A lysine projects from one helix of Proteasome assembly chaperone 4 from Chloropicon, and the starting nanobody reaches it with both its framework and its CDR3 loop. The target sequence, which may be one domain of the protein, is: MQEGEGREGIRSVEFVVALPEELGTARASVSMLLLEHQMFVWIGDKANPLLESMHFAIGSKGGRAGGGSESVTTLFGNRFNALGEKISMRLCKKLGIPVVSSWNVKTSFPQEELDVLTNLICKSITDKYMEQHQVS

The starting nanobody sequence is: QVKLQESGGGLVQPGGSLRLSCASSVPISSLLLMGWYRQAPGKQRELVAGITSRGSTLYADSVKGRFTISRDDAKNTVFLQMNSLTTEDTAVYYCNADKGRSDDWEDYWGQGTQVTVSS

This is the structural model for those sequences.
Amino acid sequence: MQEGEGREGIRSVEFVVALPEELGTARASVSMLLLEHQMFVWIGDKANPLLESMHFAIGSKGGRAGGGSESVTTLFGNRFNALGEKISMRLCKKLGIPVVSSWNVKTSFPQEELDVLTNLICKSITDKYMEQHQVS
Amino acid sequence: QVKLQESGGGLVQPGGSLRLSCASSVPISSLLLMGWYRQAPGKQRELVAGITSRGSTLYADSVKGRFTISRDDAKNTVFLQMNSLTTEDTAVYYCNADKGRSDDWEDYWGQGTQVTVSS
């Protein structure tokens, strides 16, 4: 038994998502702050750690089982780049918890590549979250 | 609704090869990304290889040079050729398809096919 390892409360998890060669060799670093019933996730470049945007998604009514009632808002950052809002909304819907995300990856890629990138990052975050909250 | 059916898994010796297939119930040209993930016992599911609607490919570092993803649009099938297999490649391999952007960002998974590399 390790001292200081909490069974509950706050945990931080960091990992790297490898990006497709077609998107260059850039990597996306992910930092997840896991709270009891919500998550903050930072996505960016650890060599140049910025906080360029924040996007909050939460279910309004009906809870996680209802689906489709989630709301997202941009707290600050580029509102013409919808990636952060989509990430927060998708994670909130998939995980059933409030999510704040911060998107800090340069977004000069074409739209199709951005869609692929977003998909890969969200899958990786979802899988990591489930690993950290594995039931039974 | 997209249905995916994997095939081609099995038992193979180290150094050997296998070819996985994933048949789609819809034209694969209509899907943003298709590919393969794998999950070994006690590990997180990880991306192995992917191929986009435009034919661009992507690979995990651990499989580059050994695995090749390809597609046959006429057969609605994606293939994963796995060469130079090691015991570290033992896992359940899942086919995944992403339709692209939508309100729900739906993706679809096959039931998985077991690949076991052992002597």
């Amino acid at each position: 038994m390790q001292e200081g390892e909490g069974r509950e409360g706050i945990r931080s998890v960091e990992f790297v998502v490898a990006l497709p060669e077609e998107l260059g060799t850039a990597r996306a670093s992910v930092s997840m702050l896991l709270l009891e019933h919500q998550m903050f996730v930072w996505i960016g470049d650890k060599a140049n750690p910025l906080l360029e945007s924040m996007h909050f998604a939460i279910g309004s009514k009906g809870g996680r089982a209802g689906g489709g009632s989630e709301s997202v808002t941009t707290l600050f950052g580029n509102r013409f780049n919808a990636l952060g809002e989509k990430i927060s909304m998708r994670l909130c819907k998939k995980l059933g918890i409030p999510v704040v995300s911060s998107w800090n990856v340069k977004t000069s890629f074409p739209q199709e590549e951005l869609d692929v990138l977003t998909n890969l990052i969200c899958k990786s975050i979802t899988d990591k979250y489930m690993e950290q909250h594995q039931v039974s | 609704q997209v249905k995916l059916q994997e095939s081609g898994g099995g038992l193979v010796q180290p150094g050997g090869s296998l070819r996985l297939s994933c048949a789609s119930s819809v034209p694969i040209s209509s899907l943003l990304l298709m590919g393969w993930y794998r999950q070994a016992p006690g590990k997180q599911r990880e991306l192995v290889a992917g191929i986009t609607s435009r034919g661009s490919t992507l690979y995990a570092d651990s499989v580059k040079g050994r695995f090749t993803i390809s597609r046959d649009d006429a057969k609605n099938t994606v293939f994963l050729q796995m060469n130079s297999l090691t015991t570290e490649d033992t896992a359940v391999y899942y086919c995944n398809a992403d339709k692209g952007r939508s309100d729900d960002w739906e993706d679809y998974w096959g039931q998985g096919t077991q690949v076991t590399v052992s002597s």

All structures and binding outcomes here come from computational prediction, and none has been tested experimentally. Residues are numbered sequentially along each chain, without an antibody numbering scheme.

That lysine is target Lys123. Its helix also presents acidic Glu112 and Asp115 and nonpolar Val116 and Leu120, which the nanobody approaches with CDR1 and CDR2. CDR2 also reaches a target loop around Pro20, while CDR3 extends to target Arg90. Each variant is built on the best design so far, called the reference, and compared with it. Substitutions are always in the nanobody.

The first variant combines Leu32 to Arg in CDR1 with Ser56 to Glu in CDR2. Leu32 rests against target Glu112, Asp115 and Val116, while Ser56 grazes target Glu22. The pair is predicted to be severely damaging. No reliable binding pose emerges, so neither new side chain can be assigned contacts or blame.

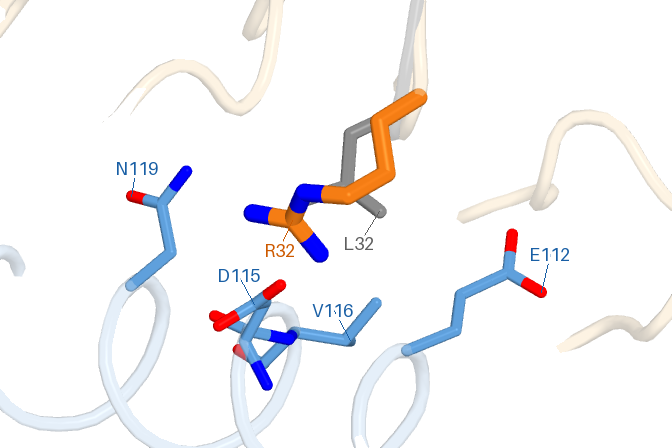
Leu32 to Arg, with the variant overlaid on the earlier pose near target Glu112, Asp115, Val116 and Asn119 (old side chain gray, new one orange, target residues blue). Dashes in these pictures mark polar contacts in a single prediction; only those that persist from model to model count as bonds in the text.

Leu33 to Gln changes a CDR1 residue that lies against target Leu120. This is predicted to be damaging. The glutamine only brushes target Val116 and Leu120, probably because a polar amide is a poor partner for their hydrocarbon side chains.

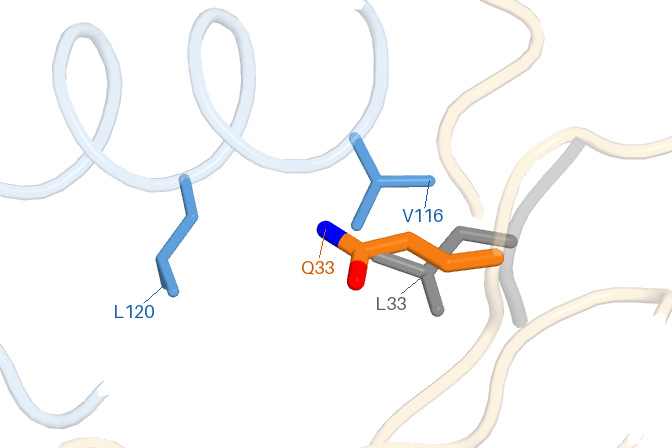
Leu33 to Gln beside target Val116 and Leu120.

In CDR3, Arg101 to Asp reverses the charge of a residue in faint contact with target Asp115. The prediction is that this is highly damaging. Asp101 only skims target Lys86, and CDR1 loses its packing on target Val116 and Leu120. An added negative charge near Asp115 may unsettle the neighboring loops.

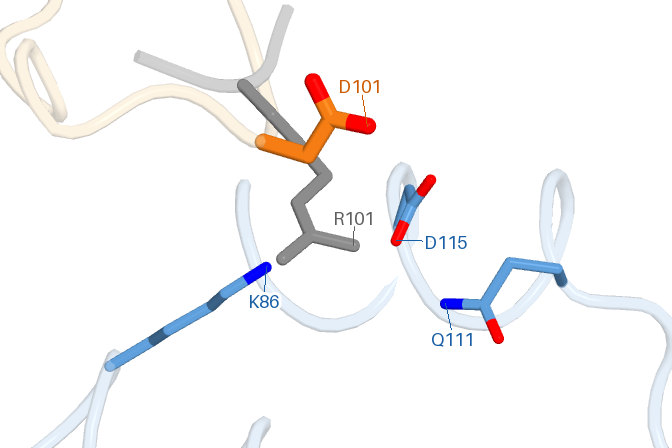
Arg101 to Asp with target Lys86, Gln111 and Asp115.

Ser102 to Asp and Asp107 to Thr come together in CDR3. Ser102 has no consistent partner, whereas Asp107 forms a salt bridge with target Lys123. The combination is predicted to be tolerated, with no real change, and the reference stays. Thr107 hardly reaches Lys123. Asp102 pairs with target Lys86, though close to the like charge of target Asp115, and nanobody Asp103 pairs with target Lys93. These new bridges may offset the lost one.

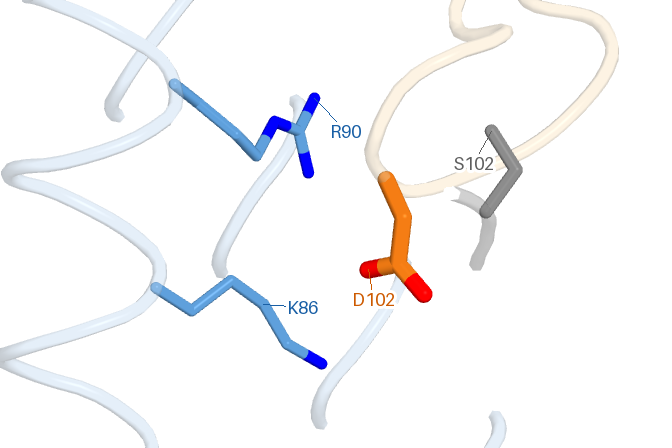
Ser102 to Asp with target Lys86 and Arg90.

Ser53 to Arg and Leu58 to Phe both alter CDR2, where Ser53 hydrogen-bonds to target Glu112 and Leu58 sits against target Pro20. Together they are predicted to be advantageous, and both enter the reference. Arg53 makes a salt bridge with Glu112, and the Phe58 ring spans target Leu19, Pro20 and Leu120. Either the charge pairing or the broader nonpolar contact could account for the gain.

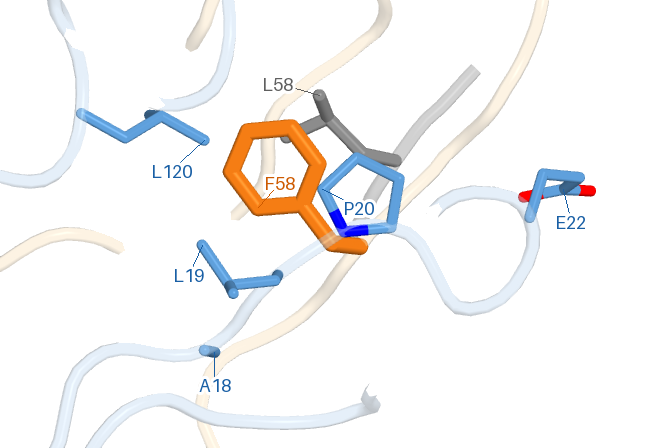
Leu58 to Phe among target Ala18, Leu19, Pro20, Glu22 and Leu120.

Leu32 to Gln replaces the leucine lying against target Glu112, Asp115 and Val116. It is predicted to be advantageous and is carried forward. Gln32 keeps only the Val116 contact, while nanobody Ser56 settles on target Pro20 and nanobody Trp105 on target Asn119. A neutral polar side chain may suit the edge of this acidic patch better than leucine does.

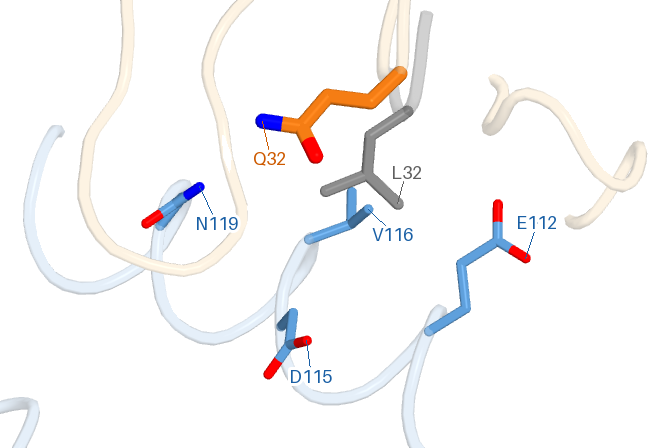
Leu32 to Gln near target Glu112, Asp115, Val116 and Asn119.

The next variant pairs Arg54 to Asp with Thr57 to Ile in CDR2. Arg54 lies along target Glu112 and Glu113, forming a salt bridge with the latter, and Thr57 grazes target Pro20. A strongly damaging effect is predicted. The pose shifts, with Asp54 next to Glu112, Ile57 just reaching target Glu22, and CDR1 losing packing on the helix. Repulsion between the acids is plausible, although the isoleucine's part cannot be separated.

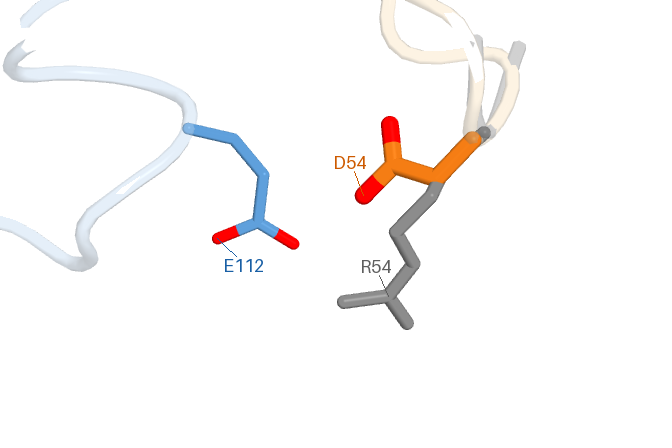
Arg54 to Asp beside target Glu112, with the old binder overlaid on the new pose.

Asp107 to Thr, on its own, replaces the residue that packs and pairs with target Lys123. It is predicted to be very damaging. Thr107 makes only glancing contact with target Asn119 and Lys123, and nanobody Trp105 leaves target Lys94. The lost salt bridge probably matters more here, without the bridges that accompanied Asp102 earlier.

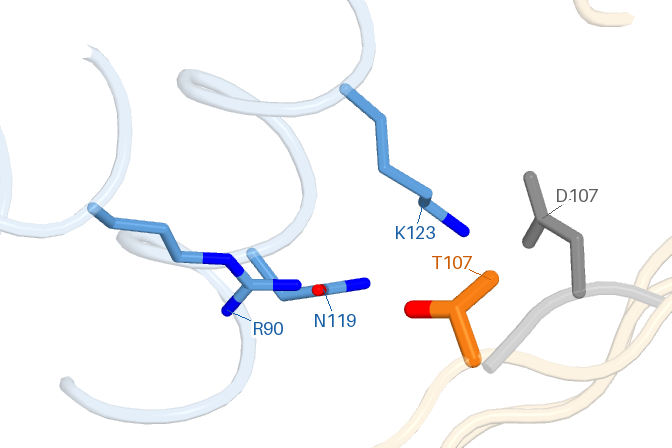
Asp107 to Thr with target Arg90, Asn119 and Lys123.

Ser56 to Pro changes the CDR2 residue now resting on target Pro20. The substitution is predicted to be advantageous and joins the reference. Pro56 fits against target Pro20, Glu22 and Leu23. Its ring likely offers this loop more nonpolar surface, and may also stiffen CDR2.

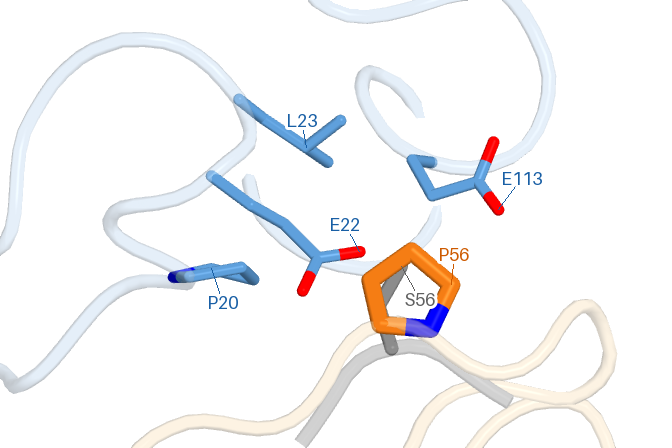
Ser56 to Pro with target Pro20, Glu22, Leu23 and Glu113.

Gln32 to Leu is combined with Asp107 to Thr, altering the contact with target Val116 and the salt bridge with target Lys123. This variant is predicted to be severely damaging. Leu32 spreads over target Glu112, Asp115, Val116 and Asn119, while Thr107 scarcely meets Lys123. Each substitution runs against an earlier single result, so both may contribute.

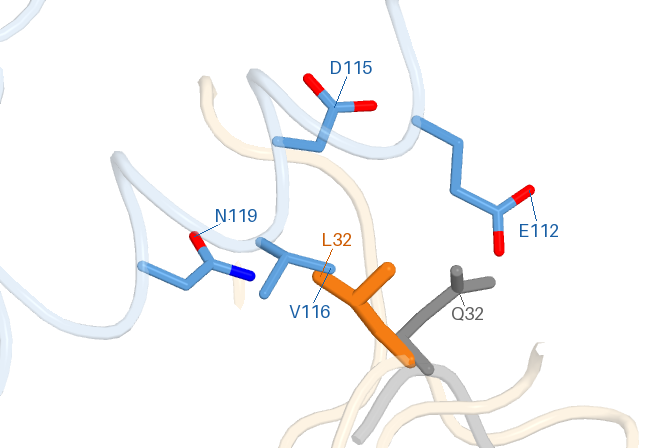
Gln32 to Leu against target Glu112, Asp115, Val116 and Asn119.

Leu33 to Gln is tried on the current reference, where the leucine covers both target Val116 and Leu120. Here it is predicted to be highly damaging. Gln33 turns to hydrogen-bond with target Asn119, the pose shifts, and nanobody Arg53 loses its bridge to target Glu112. The hydrogen bond appears to be a poor exchange for nonpolar packing.

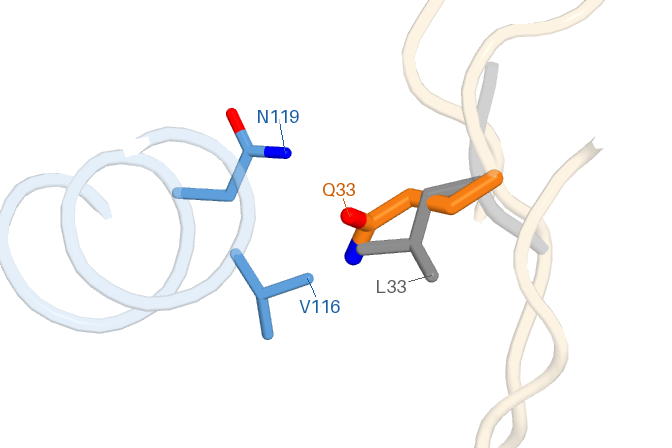
Leu33 to Gln near target Val116 and Asn119, with the old binder overlaid on the new pose.

Asp107 to Thr is also tried alone with Pro56 in place, the aspartate still paired with target Lys123. The predicted effect is strongly damaging. Thr107 only brushes target Asn119 and Lys123. Nanobody Asp98 takes up a salt bridge with the lysine, but this apparently cannot stand in for the original.

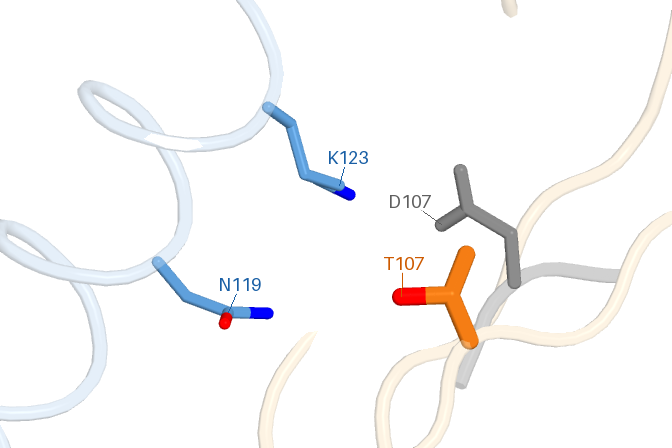
Asp107 to Thr beside target Asn119 and Lys123.

Gln32 to Leu and Leu33 to Gln exchange neighboring CDR1 side chains, both touching target Val116, with Leu33 also on target Leu120. The swap is predicted to be very damaging. Leu32 returns to target Glu112 and Asp115, and Gln33 retains only Val116. Composition is unchanged, which suggests that placement counts: leucine toward Leu120, glutamine toward the acids.

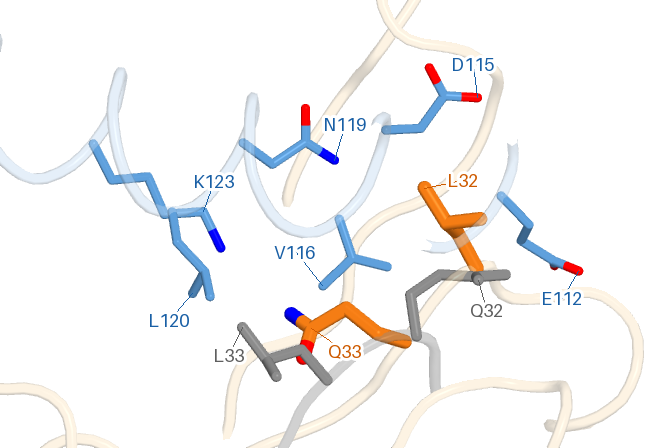
Gln32 to Leu and Leu33 to Gln along target Glu112, Asp115, Val116, Asn119, Leu120 and Lys123.

Another variant joins Gln32 to Leu with Ser102 to Asp. Gln32 touches target Val116, and Ser102 now rests on target Asp115. Together they are predicted to be severely damaging. Asp102 bridges to target Arg90 but sits near Asp115, Leu32 again meets the acidic patch, and nanobody Pro56 loses target Pro20 and Leu23. Asp102 was part of a tolerated pair earlier, so the leucine may be responsible, though this is not isolated.

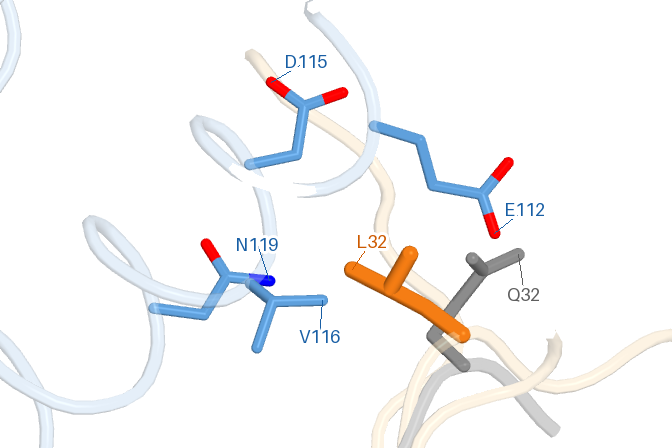
Gln32 to Leu near target Glu112, Asp115, Val116 and Asn119.

Trp105 to Gln replaces a CDR3 ring that lies against target Arg90, Lys94, Asn119, Cys122, Lys123 and Thr126. It is predicted to be highly damaging. Gln105 finds no lasting partner, and contacts are also lost in CDR1 and CDR2. The broad indole probably anchors the loop between the helices in a way a slender amide cannot.

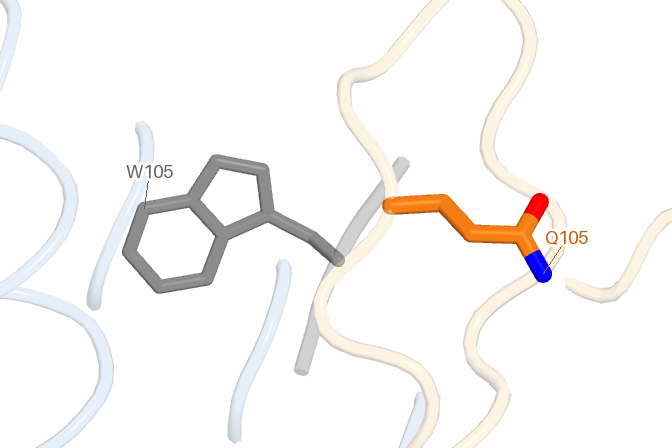
Trp105 to Gln, with the old binder overlaid on the new pose and no target residue close enough to draw.

Leu33 to Gln is paired with Asp107 to Thr, changing the residues on target Val116 and Leu120 and on target Lys123. The outcome is predicted to be strongly damaging. Gln33 keeps Leu120 but loses Val116, and Thr107 is left at the fringe of Lys123. This agrees with the effect of each substitution alone.

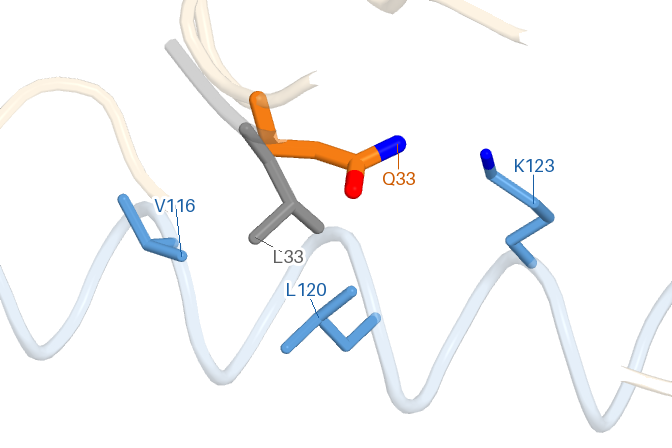
Leu33 to Gln with target Val116, Leu120 and Lys123.

Asp103 to Ser and Asp104 to Val remove adjacent CDR3 charges. Asp103 has a backbone hydrogen bond to target Arg90, while Asp104 has one to target Asn119 and a salt bridge with target Lys94. The pair is predicted to be very damaging. Those bonds disappear, leaving Ser103 grazing target Arg90 and Lys93, and Val104 grazing Lys93. Acidic residues likely suit this basic surface and may help shape the loop, though their separate roles are unresolved.

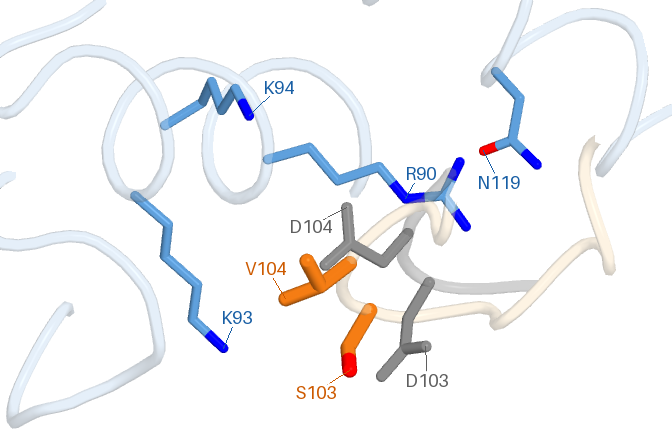
Asp103 to Ser and Asp104 to Val near target Arg90, Lys93, Lys94 and Asn119.

Arg54 to Tyr comes with Ser102 to Tyr. Arg54 lies on target Glu112 and Glu113, here bridging to Glu112, and Ser102 touches target Asp115. This is predicted to be damaging. Tyr54 covers both glutamates and target Val116, and Tyr102 makes a backbone hydrogen bond to target Arg90. The bridges to Glu112 from nanobody positions 53 and 54 are both gone, which may outweigh the extra packing.

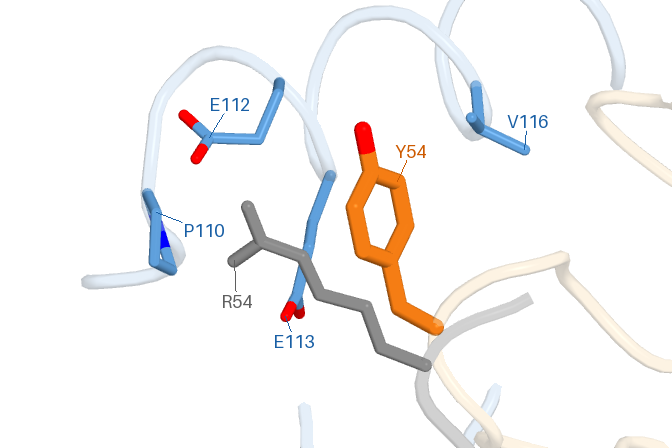
Arg54 to Tyr with target Pro110, Glu112, Glu113 and Val116.

The best design overall carries Leu32 to Gln, Ser53 to Arg, Ser56 to Pro and Leu58 to Phe. It is predicted to be far better than the start, with a confidently modelled interface. Its sequence is: QVKLQESGGGLVQPGGSLRLSCASSVPISSLQLMGWYRQAPGKQRELVAGITRRGPTFYADSVKGRFTISRDDAKNTVFLQMNSLTTEDTAVYYCNADKGRSDDWEDYWGQGTQVTVSS

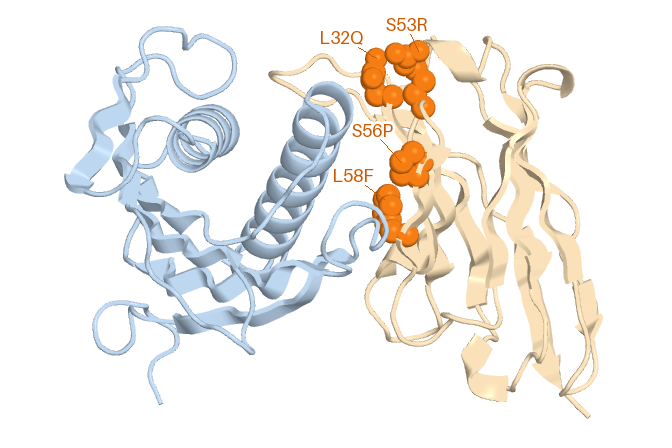
The final complex, with the target pale blue, the nanobody pale orange and the side chains that differ from the start as orange spheres.

The predictions favor a binder that matches the target's charged patches and covers the nonpolar surface between them. Toward the basic side, they favor tryptophan at nanobody position 105, aspartate at 107 for target Lys123, and keeping the aspartates at 103 and 104 near target Arg90 and Lys94. Toward target Glu112, Glu113 and Asp115, they favor arginine at nanobody positions 53, 54 and 101, with neutral glutamine at 32. Target Val116 and Leu120 suit leucine at 33, and the target loop around Pro20 suits proline at 56 and phenylalanine at 58. The support for 53, 54, 58, 103 and 104 comes only from paired substitutions.

The predictions argue against glutamine at 33 or 105, leucine at 32, aspartate in place of the arginines facing the acidic patch, and giving up the Asp107 salt bridge without compensation. Placing the right chemistry at each position appears to matter more than simply enlarging the contact.